Interviewer: How does a small protein cover a patch of leucine, valine and alanine while accommodating the charged side chains around it? That is the problem posed by this site on an Hda lid domain-containing protein from Alphaproteobacteria.

The target sequence, possibly a single domain of the protein, is: MQPAQIPMNFQFRAATGREDFLVTPANEDAVAWIDKWPDWPMRSLLLVGPSGSGKTHLTQVWQTRNDAQIIEAGKLDHLGIEEISRLAAGPLAIEDIGPGLKEDILFHLFNLVQEKGGSLLLTALSPPGAWGLTLADLSSRLGTVPIGRIDEPDDALFAALVVKLFSDRQLAVTPDVVQYIVQRLERSFAEARRFVMRLDNSALAKKRKITISLLREVFKEEQG

The starting minibinder, 64 residues long, is: SYEQKLFNMVQNPEEVAKAAGLGKFTGYDKLSDKKKENVAIAIAQYHKSGDKKEFEKSLKEVYS

Folding the sequences together gives this model.
Amino acid sequence: MQPAQIPMNFQFRAATGREDFLVTPANEDAVAWIDKWPDWPMRSLLLVGPSGSGKTHLTQVWQTRNDAQIIEAGKLDHLGIEEISRLAAGPLAIEDIGPGLKEDILFHLFNLVQEKGGSLLLTALSPPGAWGLTLADLSSRLGTVPIGRIDEPDDALFAALVVKLFSDRQLAVTPDVVQYIVQRLERSFAEARRFVMRLDNSALAKKRKITISLLREVFKEEQG
Amino acid sequence: SYEQKLFNMVQNPEEVAKAAGLGKFTGYDKLSDKKKENVAIAIAQYHKSGDKKEFEKSLKEVYS
């Protein structure tokens, strides 16, 4: 008889590289902004979201469409003027913007991107108001850049992620194990991945199955 | 991808049930948050295994 796997009528958005990125209500606006490239106001986009939310992954998805260069914000001052000018002519991503940003370099990049027709993708943990900006011209420019937000997943999607992470490791777990985790774990993709790996390693080391009893021990160990 | 299909399925749980021949399970939006989690768990397990009997068992428990 027909297998039950994926007999779905609803549309999947099929795009090269993009279809590997998980689209959720928590990130759909950010994904929509990425999909609008190259049609961004000021040729620029800012992605804002917590660690593990998928900012880097979405940046890499964007990179597969255009071979963008990706540079850490903390390394902007390692670039010479000729290199900055060359990068501004094409797609460029600056990751992990925050306090300590080399503001004059970023402002120069904004101007060069406009002049040379490139694209500028920025990622940060927080909106620009939290970066401690001192250059008024940069603050004004950033006020015109669209912000794509990536939030943490809701509980139902988080539960599904946990099941998938166990399945990737060939670990069978019961629904009560999954719910125990969902009820107690911070709701981020990074935390889910970390904890599943920790639990698998603990189970292997102790030669035990993944049960509520083992979960209680691991959570107690993390609390100290 | 596998994960995107899973997340789309979790966002459309009644369509998933209908496609599996389990369309009698309706009223998802009125379920408690815990029951919605159980539906998502069941969908994730069904997406991996293809086991309709286990999927139906899970839905019966949730919607009972």

Designer: All structures and binding changes here are computed predictions, not laboratory measurements. The binder meets the target mainly through its first and third helices. Each candidate carries substitutions in the binder and is compared with the baseline, the best design up to that point.

Interviewer: Might the Ser1Met candidate be expected to bind the target more poorly?

Designer: Yes, poorer binding is expected. Ser1 sits in the binder's opening loop without a stable target contact, and the methionine version cannot be placed reliably, so the contacts don't explain the loss. Serine stays.

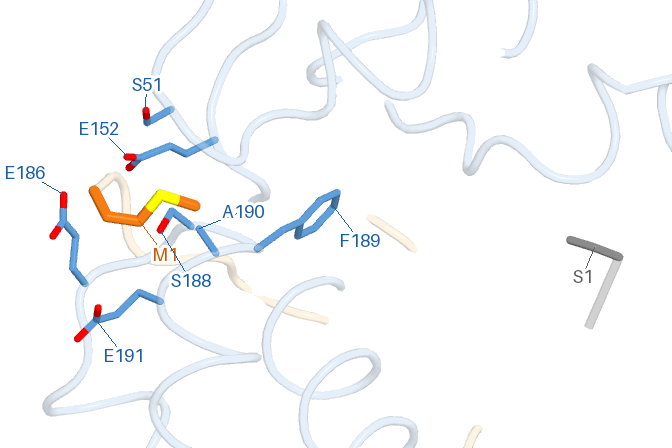
Ser1Met is overlaid on the baseline pose near target Glu186, Ser188 and Phe189, with the old side chain gray, the new one orange and target residues blue. Dashes in these pictures mark polar contacts in a single prediction; a bond that most other predictions lack is treated as absent in the text.

Interviewer: Choose one label for Lys5Tyr+Ala44Tyr: beneficial, detrimental, or neutral.

Designer: Detrimental, and heavily so in the prediction. Binder Lys5, in the first helix, has no regular partner, while Ala44, in the third, rests against target Ala160 and Val163. A tyrosine ring may be too large for that space, but no dependable complex emerges and neither substitution is seen alone. Both are dropped.

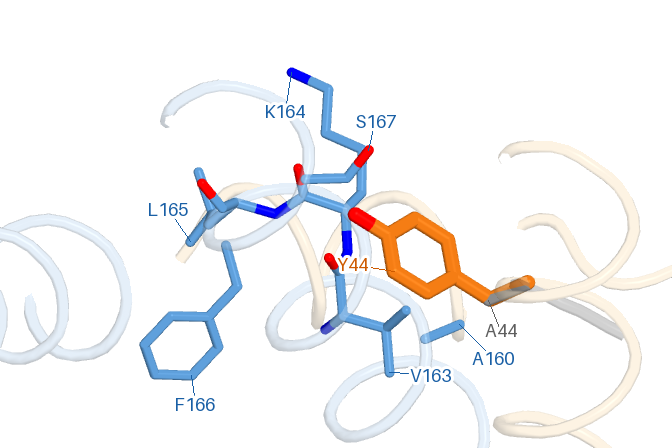
Ala44Tyr is overlaid near target Ala160, Val163 and Lys164.

Interviewer: Is Asn8Lys+Asn38Asp harmful or helpful?

Designer: Harmful, the prediction suggests, so the baseline stands. Binder Asn8 makes no lasting contact, but Asn38, in the third helix, hydrogen-bonds to target Gln179. Aspartate keeps the shape while adding charge and losing the amide's ability to donate a hydrogen bond. That could matter, though the new arrangement is uncertain and Lys8 may contribute.

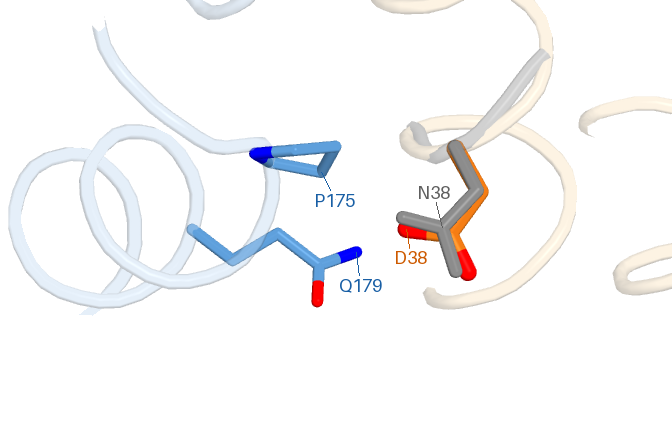
Asn38Asp is overlaid beside target Pro175 and Gln179.

Interviewer: Claim: the Ile41Glu candidate and the baseline bind about equally. True or false?

Designer: False; it is predicted to bind far worse. From the third helix, binder Ile41 nestles among target Ala159, Val163, Pro175 and Val178. With glutamate there is no convincing placement, probably because burying a carboxylate among nonpolar groups strips away its water without supplying a partner. Isoleucine stays.

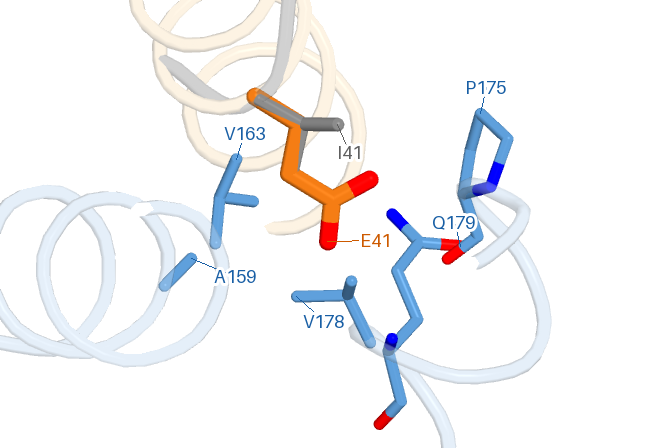
Ile41Glu is overlaid among target Ala159, Val163, Pro175 and Val178.

Interviewer: Might Asn38Ile+Ser49Arg be expected to weaken binding?

Designer: Yes, much poorer binding is expected, and the pair is set aside. Isoleucine's side chain cannot reproduce the hydrogen bond from binder Asn38 to target Gln179, while binder Ser49 has no consistent contact to lose. Suspicion again falls on position 38, but the complex is unresolved and the arginine cannot be cleared.

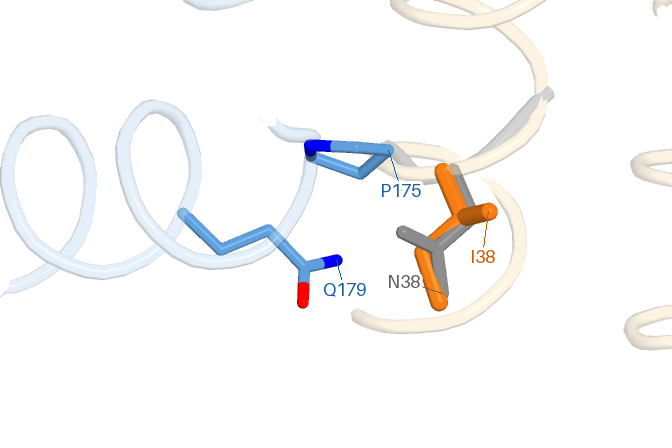
Asn38Ile is overlaid next to target Pro175 and Gln179.

Interviewer: Which label fits Ser1Glu+Phe7Val: beneficial, detrimental, or neutral?

Designer: Beneficial, as modelled, and this becomes the baseline. Position 1 still has no stable partner. In the first helix, Phe7 touches target Leu22, Thr24, Leu157, Leu161 and Phe189, whereas valine reaches only Leu22 and Leu157. Binder Val10 also loses target Ala156, and binder Lys34 loses its packing and backbone hydrogen bond with target Gln179. Perhaps the smaller side chain seats more easily, but these losses don't explain the gain, and neither substitution can take sole credit.

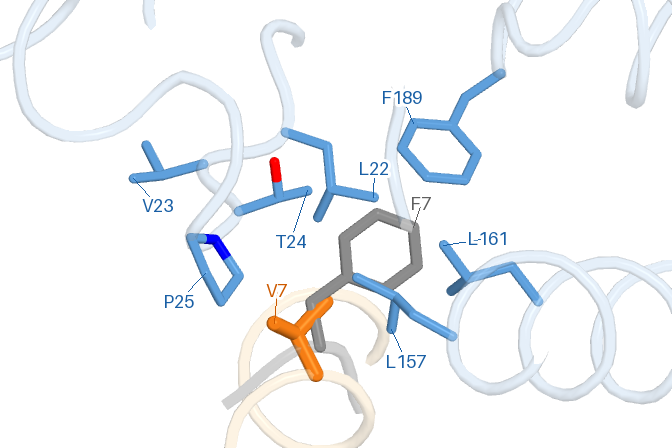
Phe7Val is shown with target Leu22, Thr24, Leu157, Leu161 and Phe189.

Interviewer: Does Ala40Trp+Lys48His harm or help?

Designer: It is predicted to harm greatly, so neither is kept. On the third helix, Ala40 lies against target Ala156 and Lys48 against target Ser167. Tryptophan plausibly crowds a close approach between helices, although without a trustworthy structure its effect cannot be separated from the histidine's.

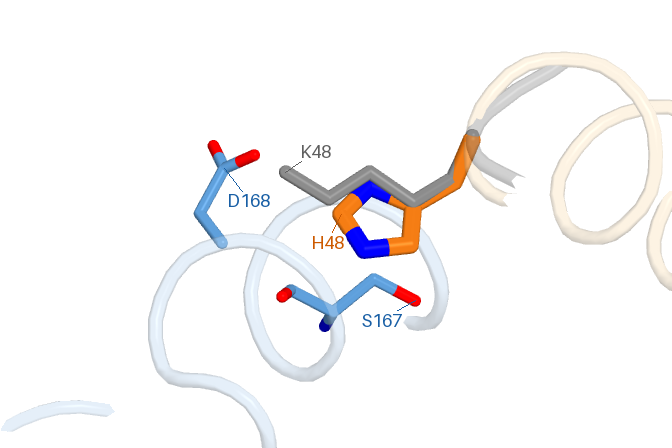
Lys48His is overlaid near target Ser167 and Asp168.

Interviewer: True or false: Glu3Ile+Tyr28Trp binds about as well as the baseline?

Designer: False; computed binding is far worse, with no settled orientation. Glu3, in the first helix, leans on target Leu22 and Lys164 and forms salt bridges with Lys164 and Arg193, which isoleucine cannot do. That seems the likelier cause, though enlarging Tyr28, a binder loop residue that only grazes target Ala156, might also hurt. The baseline holds.

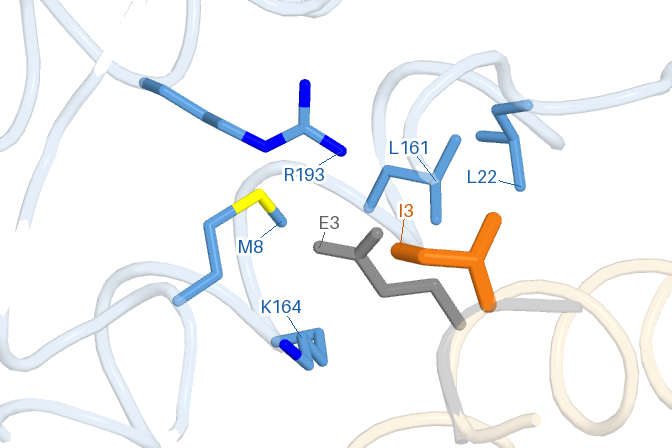
Glu3Ile is overlaid among target Leu22, Lys164 and Arg193.

Interviewer: Would you expect Glu3Gln to bind more poorly?

Designer: Yes, far poorer binding is expected. Glutamine is nearly glutamate's size but neutral, so it cannot form salt bridges with target Lys164 and Arg193. Its own contacts are uncertain, but this lone substitution suggests that the negative charge itself matters. Glu3 stays.

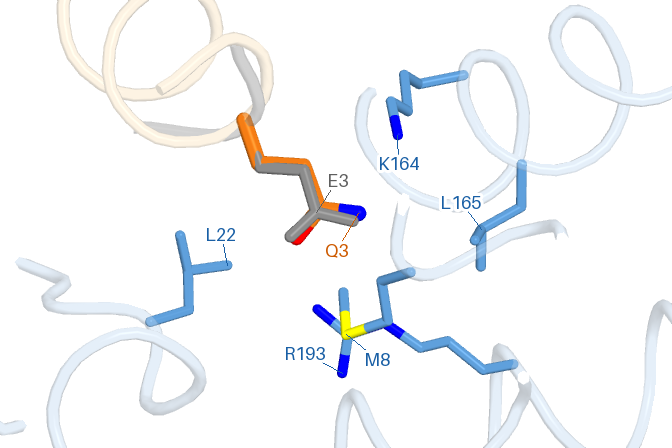
Glu3Gln is overlaid beside target Leu22, Lys164 and Arg193.

Interviewer: Would you label Tyr2Asp+Lys34Gln beneficial, detrimental, or neutral?

Designer: Detrimental, by a wide predicted margin, and the baseline is unchanged. Tyr2, in the opening loop, rests on target Lys164, while Lys34, in the third helix, just brushes target Gln179. The pair removes a ring and makes the binder more negative, but yields no reliable complex to show which change is responsible.

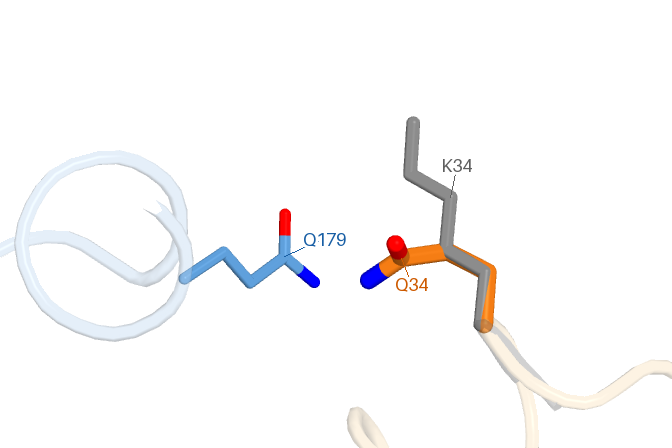
Lys34Gln is overlaid near target Gln179.

Interviewer: Is Asp33Lys+Lys48Gln harmful or helpful?

Designer: Helpful, according to the prediction, and both carry forward. Asp33, in the third helix, has no steady partner, whereas lysine there reaches target Asp155 and forms a salt bridge. Binder Gln48 keeps the contact with target Ser167. The new charge pairing is an appealing explanation, though it isn't isolated.

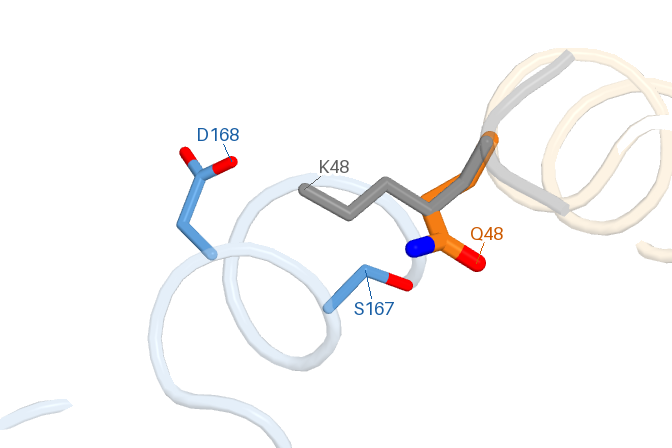
Lys48Gln is shown with target Ser167 and Asp168.

Interviewer: Claim: Tyr2Asp alone leaves binding about equal to the baseline. True or false?

Designer: False; it is predicted to bind better and becomes the baseline. Aspartate keeps tyrosine's contact with target Lys164 and adds a salt bridge to it, while binder Glu3 gives up its own bridge to that lysine. An acid seems to suit this basic spot. That casts suspicion on Lys34Gln in the earlier pair, although the baseline has also changed in between.

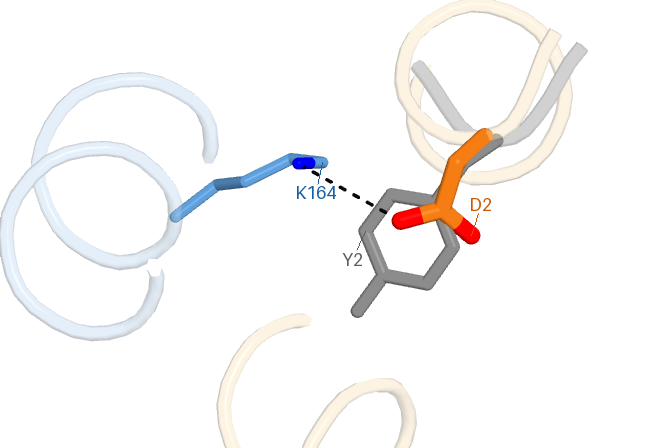
Tyr2Asp is shown beside target Lys164.

Interviewer: Might Glu1His+Glu37Thr be expected to bind more poorly?

Designer: No; better binding is expected, and both are kept. Position 1 remains unengaged. Glu37, in the third helix, sits against the similarly charged target Asp155, whereas threonine contacts target Gln179 instead. Binder Val10 shifts from target Leu157 to Ala156, and binder Lys34 trades packing for a backbone hydrogen bond with Gln179. Relief of repulsion is plausible, but the histidine may share the credit.

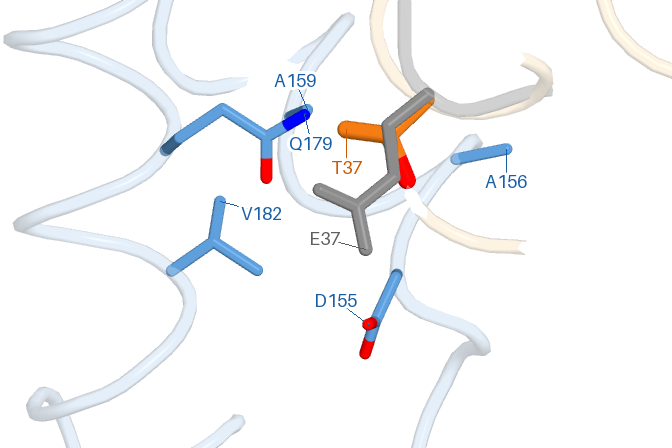
Glu37Thr is shown with target Asp155, Ala156 and Gln179.

Interviewer: Choose a label for Gln11Tyr+Ile41Tyr: beneficial, detrimental, or neutral.

Designer: Neutral, as computed, so the baseline stays. In the first helix, Tyr11 keeps glutamine's contact with target Pro25, reaches Leu157 and hydrogen-bonds to Asp154. Binder Tyr41 retains target Val163, Pro175 and Val178, exchanges Ala159 for Thr174, and hydrogen-bonds to the backbone of Val173. Binder Gln45 also meets Val163. The added contacts bring no clear gain, perhaps because burying polar groups has a cost, or because the substitutions offset each other.

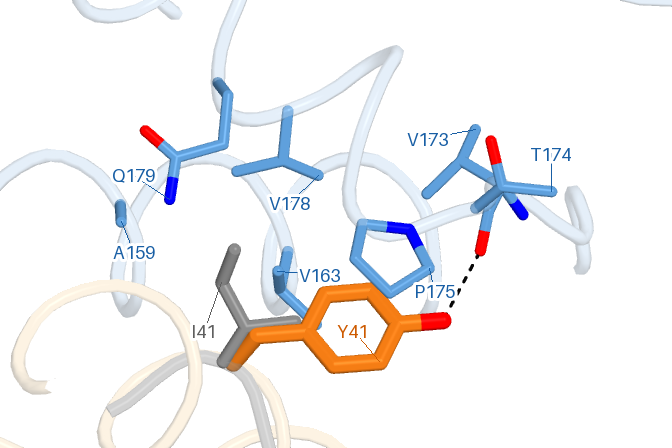
Ile41Tyr is shown among target Val163, Val173, Thr174, Pro175 and Val178.

Interviewer: Is His1Ser+Gln11Glu harmful or helpful?

Designer: Neither, apparently; predicted binding is similar, and the pair is not adopted. Neither histidine nor serine holds a contact at position 1. Binder Glu11 still touches target Pro25 but brings negative charge near target Asp154. Any repulsion there seems mild or compensated.

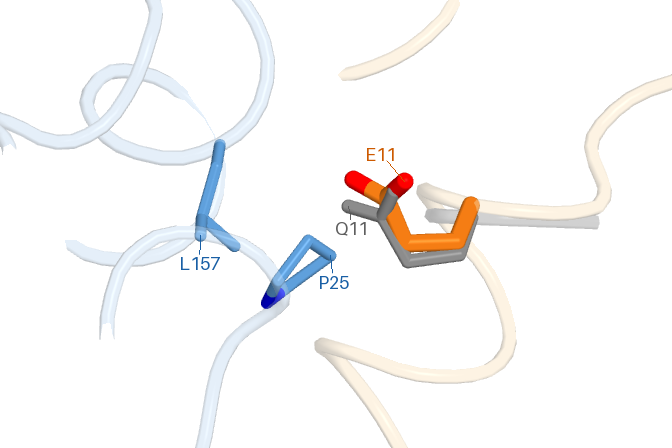
Gln11Glu is shown with target Pro25 and Leu157.

Interviewer: Which design comes out best overall?

Designer: The one carrying Ser1His+Tyr2Asp+Phe7Val+Asp33Lys+Glu37Thr+Lys48Gln relative to the start. It is predicted to bind far better than the starting design, with a confidently modelled interface.

Its sequence is: HDEQKLVNMVQNPEEVAKAAGLGKFTGYDKLSKKKKTNVAIAIAQYHQSGDKKEFEKSLKEVYS

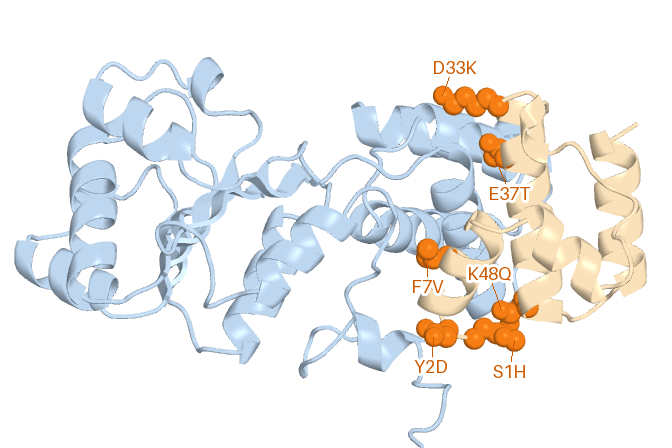
The whole final complex is shown with the target pale blue, the binder pale orange and side chains that differ from the start as orange spheres.

Interviewer: What does this target want from a binder?

Designer: Along the binder's first helix, the predictions favor glutamate at position 3, paired with target Arg193, and Gln4 hydrogen-bonding to the backbone of target Val23. Aliphatic Leu6, Val7 and Val10 cover the surface around target Ala156, Leu157 and Ala160. Aspartate is favored at position 2, although its bridge to target Lys164 is not evident in the final complex.

Along the third helix, they favor a hydrophobic side chain at 41, with tyrosine apparently tolerated, and small residues at 40 and 44. Near target Asp155 they favor lysine at 33 and neutral threonine at 37, while binder Asn38 and the Lys34 backbone hydrogen-bond to target Gln179. Many of these preferences rest on paired substitutions, so the warnings against bulk at 40 and 44 and against replacing Asn38 are tentative. The clearest things to avoid are neutralizing position 3 and putting an acid at 41.